Target, a DUF7344 domain-containing protein from Haloarcula: MATHDSETERDGPLPPDVVADLLGDERRRRALEMLDRFDGPVVVGDLARAVLAAKRNVRESAIPDDEVDAVRAELYRDHLPKLTATGVVAYDSMVGTVELRCPEVLPDGQRPIPTDQ

Starting minibinder: PFKLLEEIYKKGEISKEFYLLIKERLGSFSGLSERTREAYIPYFVSQYKRLGDKKAIKKFKKNMIN

The predicted pose of the binder on its target:
């Protein structure tokens, strides 16, 4: 018996239009997918590098630091404000890490099982 | 502007401090239409009702990215 649901610890379901907005940006979606794979807190710069490497289908070491910094800045400017405000991602300002808290927002399976024929 | 949020505030459903905080957070979201911003408001108000004034304000300040 392990159903310890505190009455106030989890957010309720997000409105569908909010979910659609959160998933409406490719880089934001990819960041969420990468966070789901890490299964734990990730330094924002490391997330930026992983997102860019996955996008380009290259090793992370192949990506120049200035390009990682640009994606890191974009994450802070354009993506994390929405993701933290909705509780989908937790941000720890003391260590600069992010963690996925609401994996159910992702549509693919709620996991990646392509149904494209 | 944020007509739905302002109406909720005028009805006394949220405090002034929470109203101003959420208005600031919604204003910081890039690339949003007013309609899409207003989709977020029901979520924020539901958190206010669930947590109460002080806890809701603390929650949304704690994870704030500027």
């Amino acid at each position: 018996m392990a159903t310890h649901d505190s009455e106030t610890e989890r957010d309720g379901p997000l409105p569908p239009d909010v979910v659609a907005d959160l998933l409406g940006d490719e880089r934001r979606r990819r960041a969420l997918e990468m966070l789901d794979r890490f299964d734990g807190p990730v330094v924002v710069g490391d997330l930026a590098r992983a997102v860019l490497a996955a996008k380009r289908n290259v090793r992370e070491s192949a990506i120049p630091d200035d390009e990682v910094d640009a994606v890191r800045a974009e994450l802070y400017r354009d993506h994390l404000p929405k993701l933290t405000a909705t509780g989908v991602v937790a941000y720890d300002s003391m260590v600069g890490t992010v963690e996925l808290r609401c994996p159910e927002v992702l549509p693919d399976g709620q996991r990646p099982i392509p149904t494209d024929q | 502007p944020f007509k739905l949020l302002e109406e909720i505030y005028k009805k006394g459903e949220i405090s002034k401090e929470f109203y101003l905080l959420i208005k600031e957070r919604l204003g910081s979201f890039s690339g949003l239409s007013e309609r899409t911003r207003e989709a977020y408001i029901p979520y924020f108000v539901s958190q206010y009702k669930r947590l109460g004034d002080k806890k809701a304000i603390k929650k949304f300040k704690k994870n704030m990215i500027n």

All structures and binding outcomes here are computational predictions, and none has been measured.

## Candidate 1: T36Y+Y40I+Q47T

Relative to the starting design, T36Y+Y40I+Q47T is predicted to strongly disfavor complex formation. Originally, binder T36 rests on target D21, binder Y40 hydrogen-bonds to that aspartate and packs against target V18 and T86, and binder Q47 grazes target D11. The edited binder has no reliable pose. Losing the Y40 contacts or crowding position 36 could be responsible, and the starting design remains the current lead.

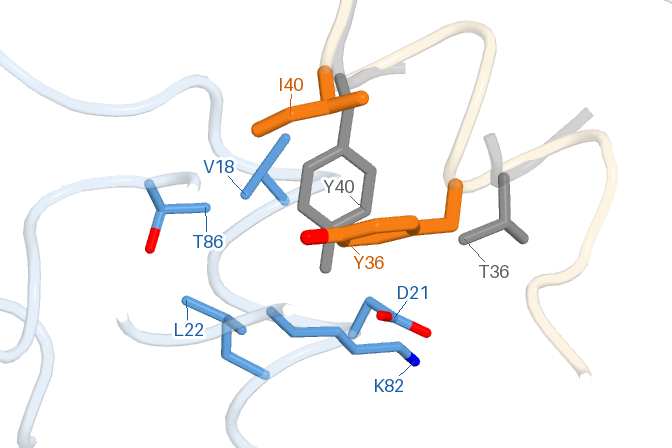
Y40I and T36Y, with old side chains in gray, new ones in orange, and target V18, D21, L22, K82 and T86 in blue. Throughout, dashed lines are the polar contacts of just the one model drawn; the description keeps to bonds found in a majority of the models.

## Candidate 2: A39E+Q47S

With A39E+Q47S in place, predicted binding falls sharply. Binder A39, in helix 3, lightly touches target P15, D17 and V18, so a glutamate could bring bulk and like charge against D17. The variant cannot be placed with confidence, and Q47S may share the blame.

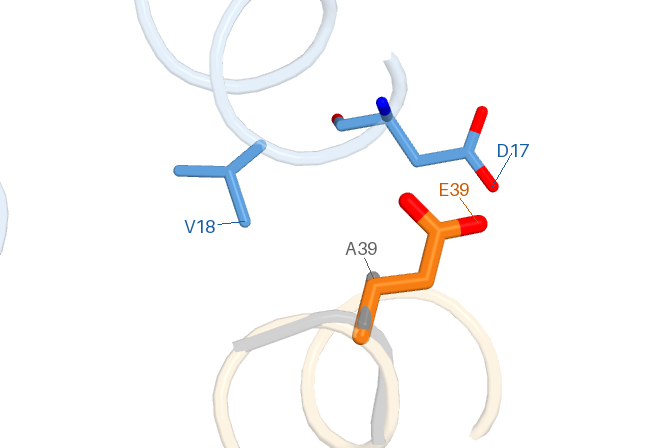
A39E laid onto the earlier pose, with target D17 and V18.

## Candidate 3: T36A+R50K+M64R

Under T36A+R50K+M64R, modelled binding is better. Binder K50 keeps arginine's salt bridge to target D11 and adds a hydrogen bond to the target R10 backbone. Binder A36 gives up steady contact with target D21, and position 64 has none before or after.

Elsewhere, binder N63 gains a hydrogen bond to target T84's backbone while binder R25 loses its bond to T84. The shorter lysine may fit the target loop better, but its effect is not isolated. All three edits carry forward.

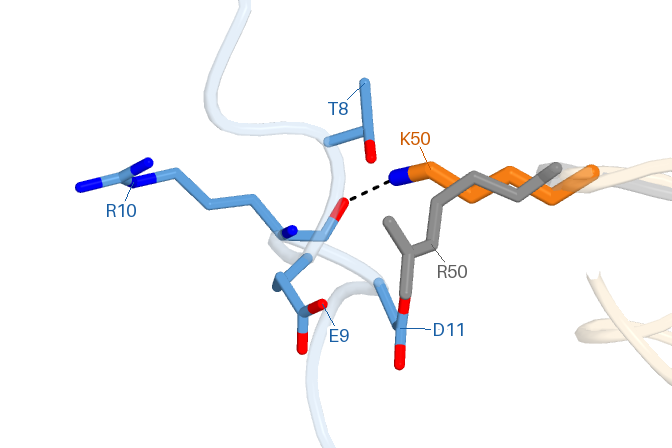
R50K with target T8, E9, R10 and D11.

## Candidate 4: G27E+L32I

According to the prediction, G27E+L32I makes the binder better at holding the target. Binder position 27 makes no steady contact either way, and where binder L32 leans on target K82, isoleucine only brushes K82 and D21. Binder R25's hydrogen bond to target P81 and binder K50's salt bridge also disappear. The contacts do not explain the gain, and both edits join the current lead.

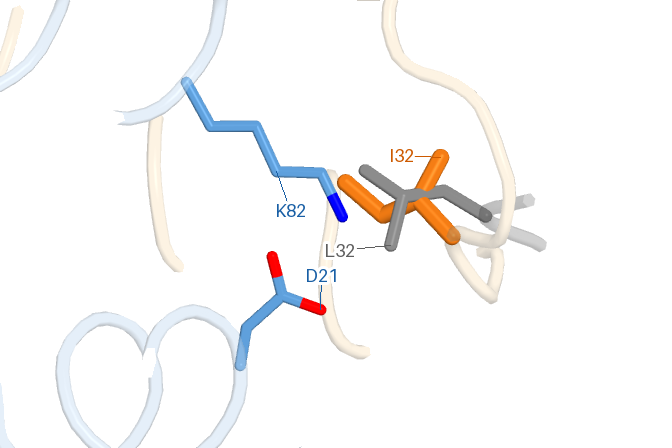
L32I with target D21 and K82.

## Candidate 5: R25Q+F29R+K55Q

The R25Q+F29R+K55Q variant is expected to bind the target far worse. In the current lead, binder F29 covers target P81, K82 and A85, while binder R25 and K55 make little or no contact. No dependable pose emerges after the edits. Replacing a nonpolar ring with a positive charge beside target K82 is a plausible cause.

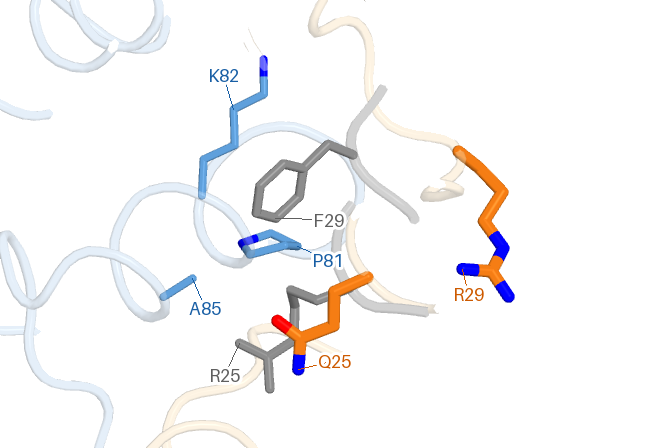
F29R and R25Q laid onto the earlier pose, with target P81, K82 and A85.

## Candidate 6: R25I

Versus the current lead, R25I is predicted to bind about equally well. Arginine and isoleucine both just reach target A85 from binder helix 2, suggesting that charge matters little here. R25 stays.

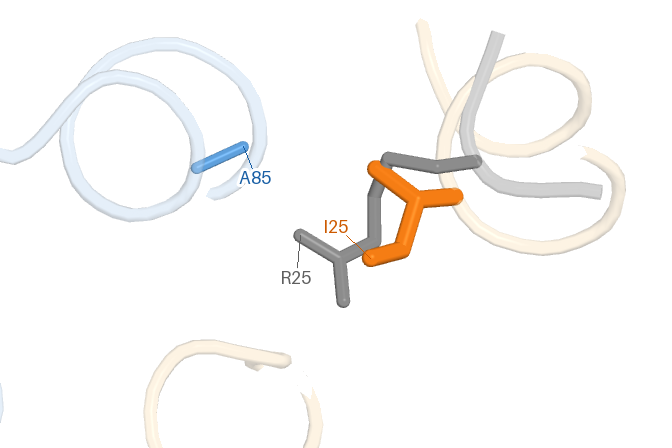
R25I with target A85.

## Candidate 7: N63Y

Relative to the current lead, N63Y seems in the prediction to disfavor complex formation. Binder N63, in helix 4, packs against target T84 and hydrogen-bonds to it through its own backbone. Tyrosine keeps both contacts, bonds to the T84 backbone and reaches target A85. These extra contacts leave the decline unexplained, and the edit is dropped.

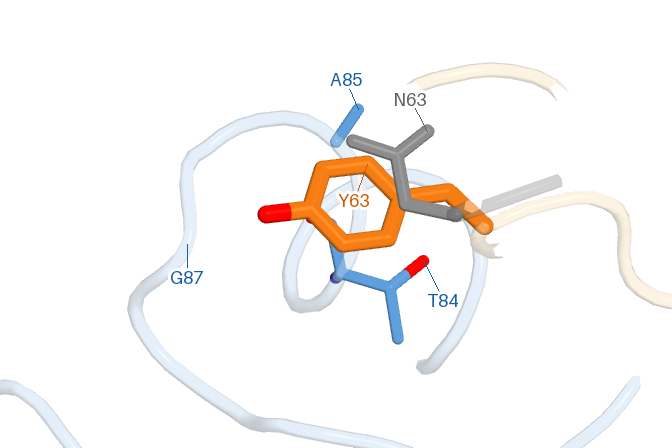
N63Y with target T84, A85 and G87.

## Candidate 8: S30T+F44I

With S30T+F44I in place, computed binding drops steeply. Binder loop position 30 keeps its backbone hydrogen bond to target K82 but loses its bond to target D78. Binder position 44 loses its packing on target A85, and binder A39 leaves target D17. Threonine's methyl may misdirect the hydroxyl, or isoleucine may lack the ring's reach. Neither edit is kept.

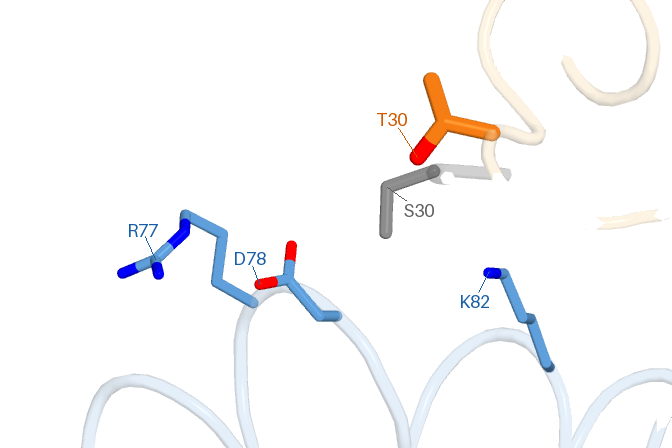
S30T with target R77, D78 and K82.

## Candidate 9: N63A

Under N63A, predicted binding is worse. Alanine preserves the backbone hydrogen bond and packing with target T84, and binder K50 regains its salt bridge to target D11, so the contacts offer no explanation. With both larger and smaller replacements faring worse, asparagine's size and polarity may suit this site.

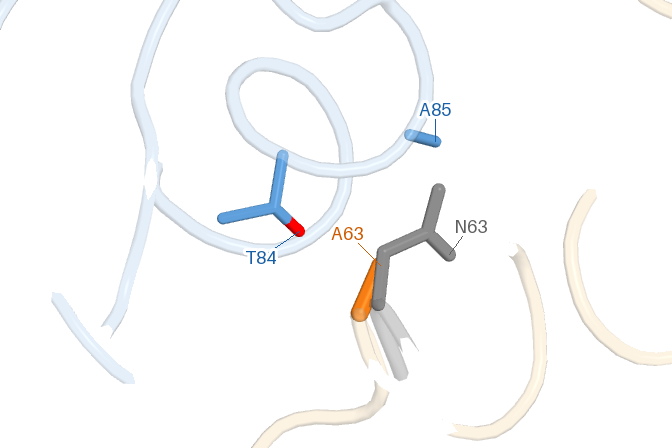
N63A with target T84 and A85.

## Candidate 10: P42R

According to the prediction, P42R gives the binder a better hold on the target. Neither residue makes steady contact with it. However, binder R25 regains its hydrogen bond to target T84 and binder Y40 reaches target K82, while binder Y43 leaves target T86. Proline cannot donate a helical backbone hydrogen bond, so replacing it may let helix 3 seat better. P42R carries forward.

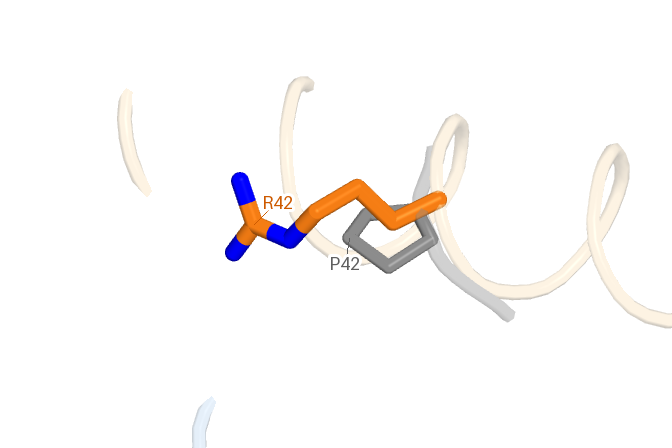
P42R, with no target residue close enough to draw.

## Candidate 11: F29Y

As for F29Y, it is expected to bind far worse. The ring still lies against target P81 and K82 but loses target A85, and binder R25 loses its contacts with target T84 and A85. The only addition is a hydroxyl, which suggests a snug, nonpolar patch that accommodates polar groups poorly.

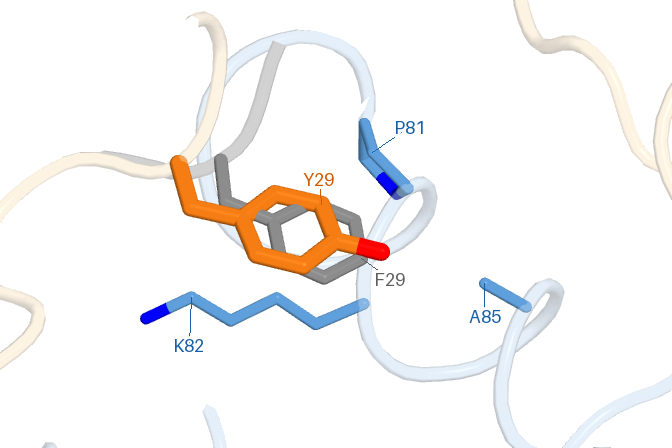
F29Y with target P81, K82 and A85.

## Candidate 12: Y43F

Versus the current lead, Y43F binds about equally well in the model. Phenylalanine keeps the packing against target L14 and P15 and adds T86, while binder Y40 loses target K82. The ring appears to do the work on this hydrophobic stretch, leaving the hydroxyl optional. Y43 stays.

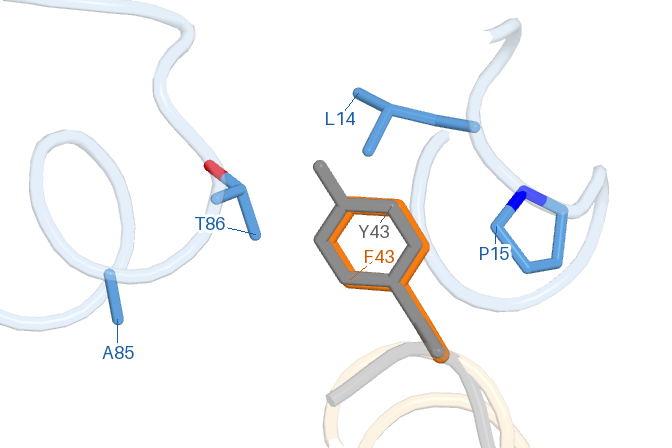
Y43F with target L14, P15, A85 and T86.

## Candidate 13: A36Q

Relative to the current lead, A36Q is predicted to heavily disfavor complex formation. Binder A36 now sits against target D21, and glutamine leaves no trustworthy pose. Space is probably tight: alanine and threonine are accommodated, whereas the glutamine and tyrosine variants both fare far worse.

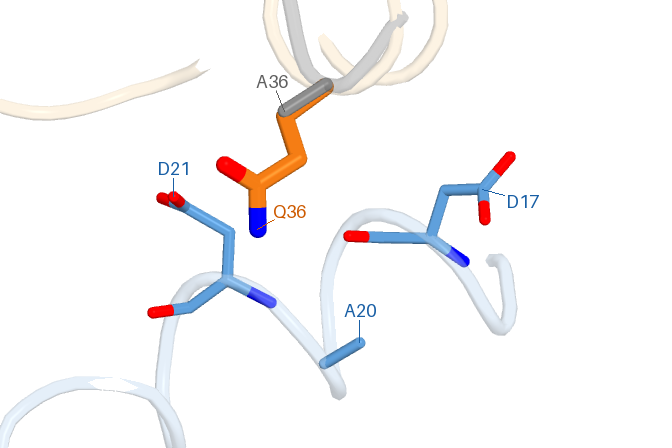
A36Q laid onto the earlier pose, with target D17, A20 and D21.

## Candidate 14: F29D+Y43F

With F29D+Y43F in place, modelled binding falls a long way. Binder D29 forms a salt bridge with target K82, but loses the ring's packing on target P81 and A85 and approaches the like charge of target D21. Binder S30 also loses its bond to target D78. Binder F43 still covers target L14 and P15, and Y43F alone is about neutral, so F29D is the likely cause.

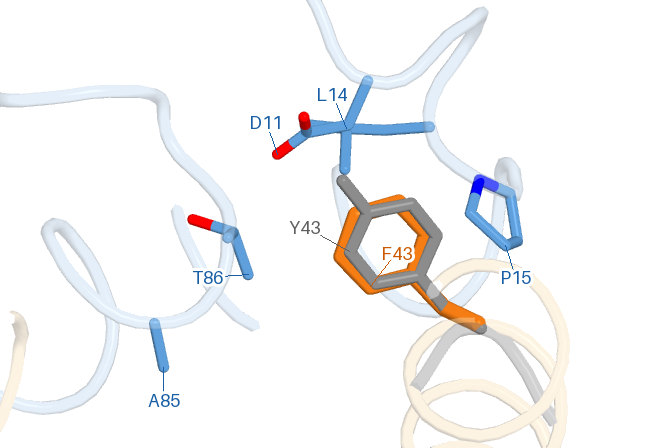
Y43F with target D11, L14, P15, A85 and T86.

## Candidate 15: R25I+I32L+K59F

According to the prediction, R25I+I32L+K59F leaves the binder about as good at holding the target. Binder position 25 loses its hydrogen bond to target T84, position 32 loosens against target K82, and position 59 trades its salt bridge with target D11 for glancing contact with target T84, A85 and G87. The lost contacts seem dispensable, unless the edits offset one another. The current lead is unchanged.

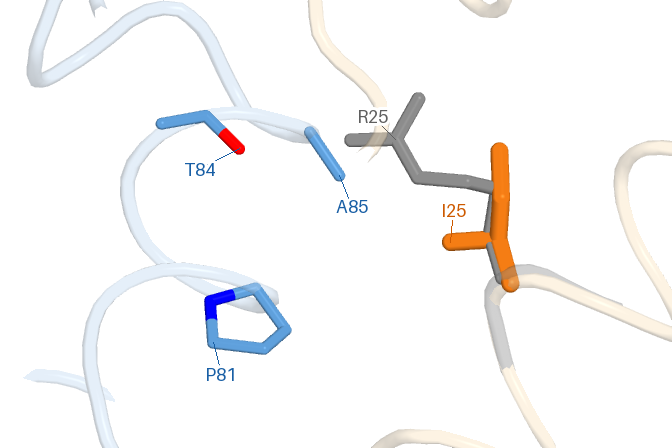
R25I with target P81, T84 and A85.

## Candidate 16: R64P

Versus the current lead, R64P is predicted to bind worse. Arginine only skims target Y91, whereas proline packs against target L80 and Y91. However, binder N63 loses its backbone hydrogen bond and packing with target T84, and binder I65 loses target L80. Proline's rigid backbone may pull these neighbors out of position, and the edit is dropped.

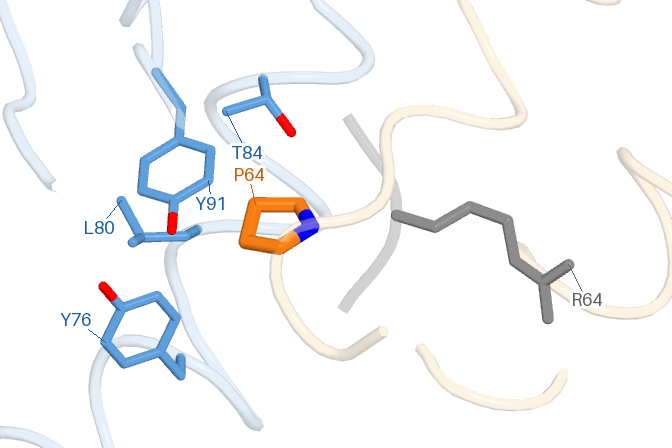
R64P, with the old binder laid onto the new pose beside target Y76, L80, T84 and Y91.

## The resulting design

The best design is candidate 10, which carries G27E+L32I+T36A+P42R+R50K+M64R and is predicted to bind far better than the start.

Final sequence: PFKLLEEIYKKGEISKEFYLLIKERLESFSGISERAREAYIRYFVSQYKKLGDKKAIKKFKKNRIN

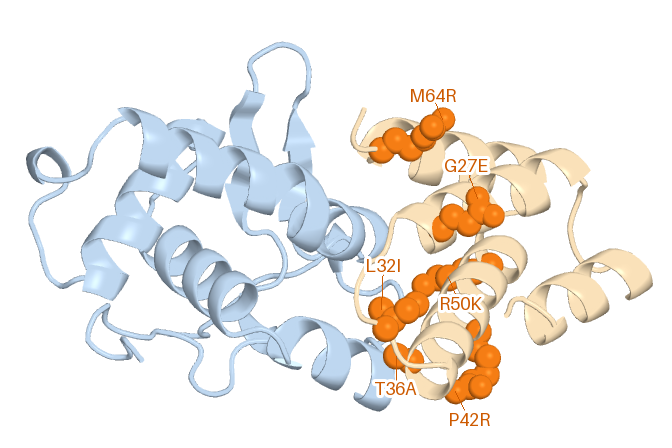
The final complex, with the target pale blue, the binder pale orange and side chains that differ from the start as orange spheres.

## What this target wants

The predictions favor nonpolar cover over the target helix bearing P81, K82 and A85, most clearly from phenylalanine at binder position 29. They also favor a small residue at binder 36 against target D21, asparagine at 63 against target T84, and arginine over proline at 42, away from the interface. Either tyrosine or phenylalanine serves at binder 43 over target L14 and P15.

Combined edits give weaker support for keeping binder S30 on target D78, A39 on target D17, Y40 on target V18 and D21, and F44 on target A85. Binder K50 bonds to target R10 and D11, and binder I65 fills the patch around target Y76, L80 and Y91, though neither is tested alone. Binder positions 25, 32 and 59 appear more tolerant.

The predictions argue against a hydroxyl or charge at binder 29, bulk at 36, proline at 64 and, less certainly, an acid at 39.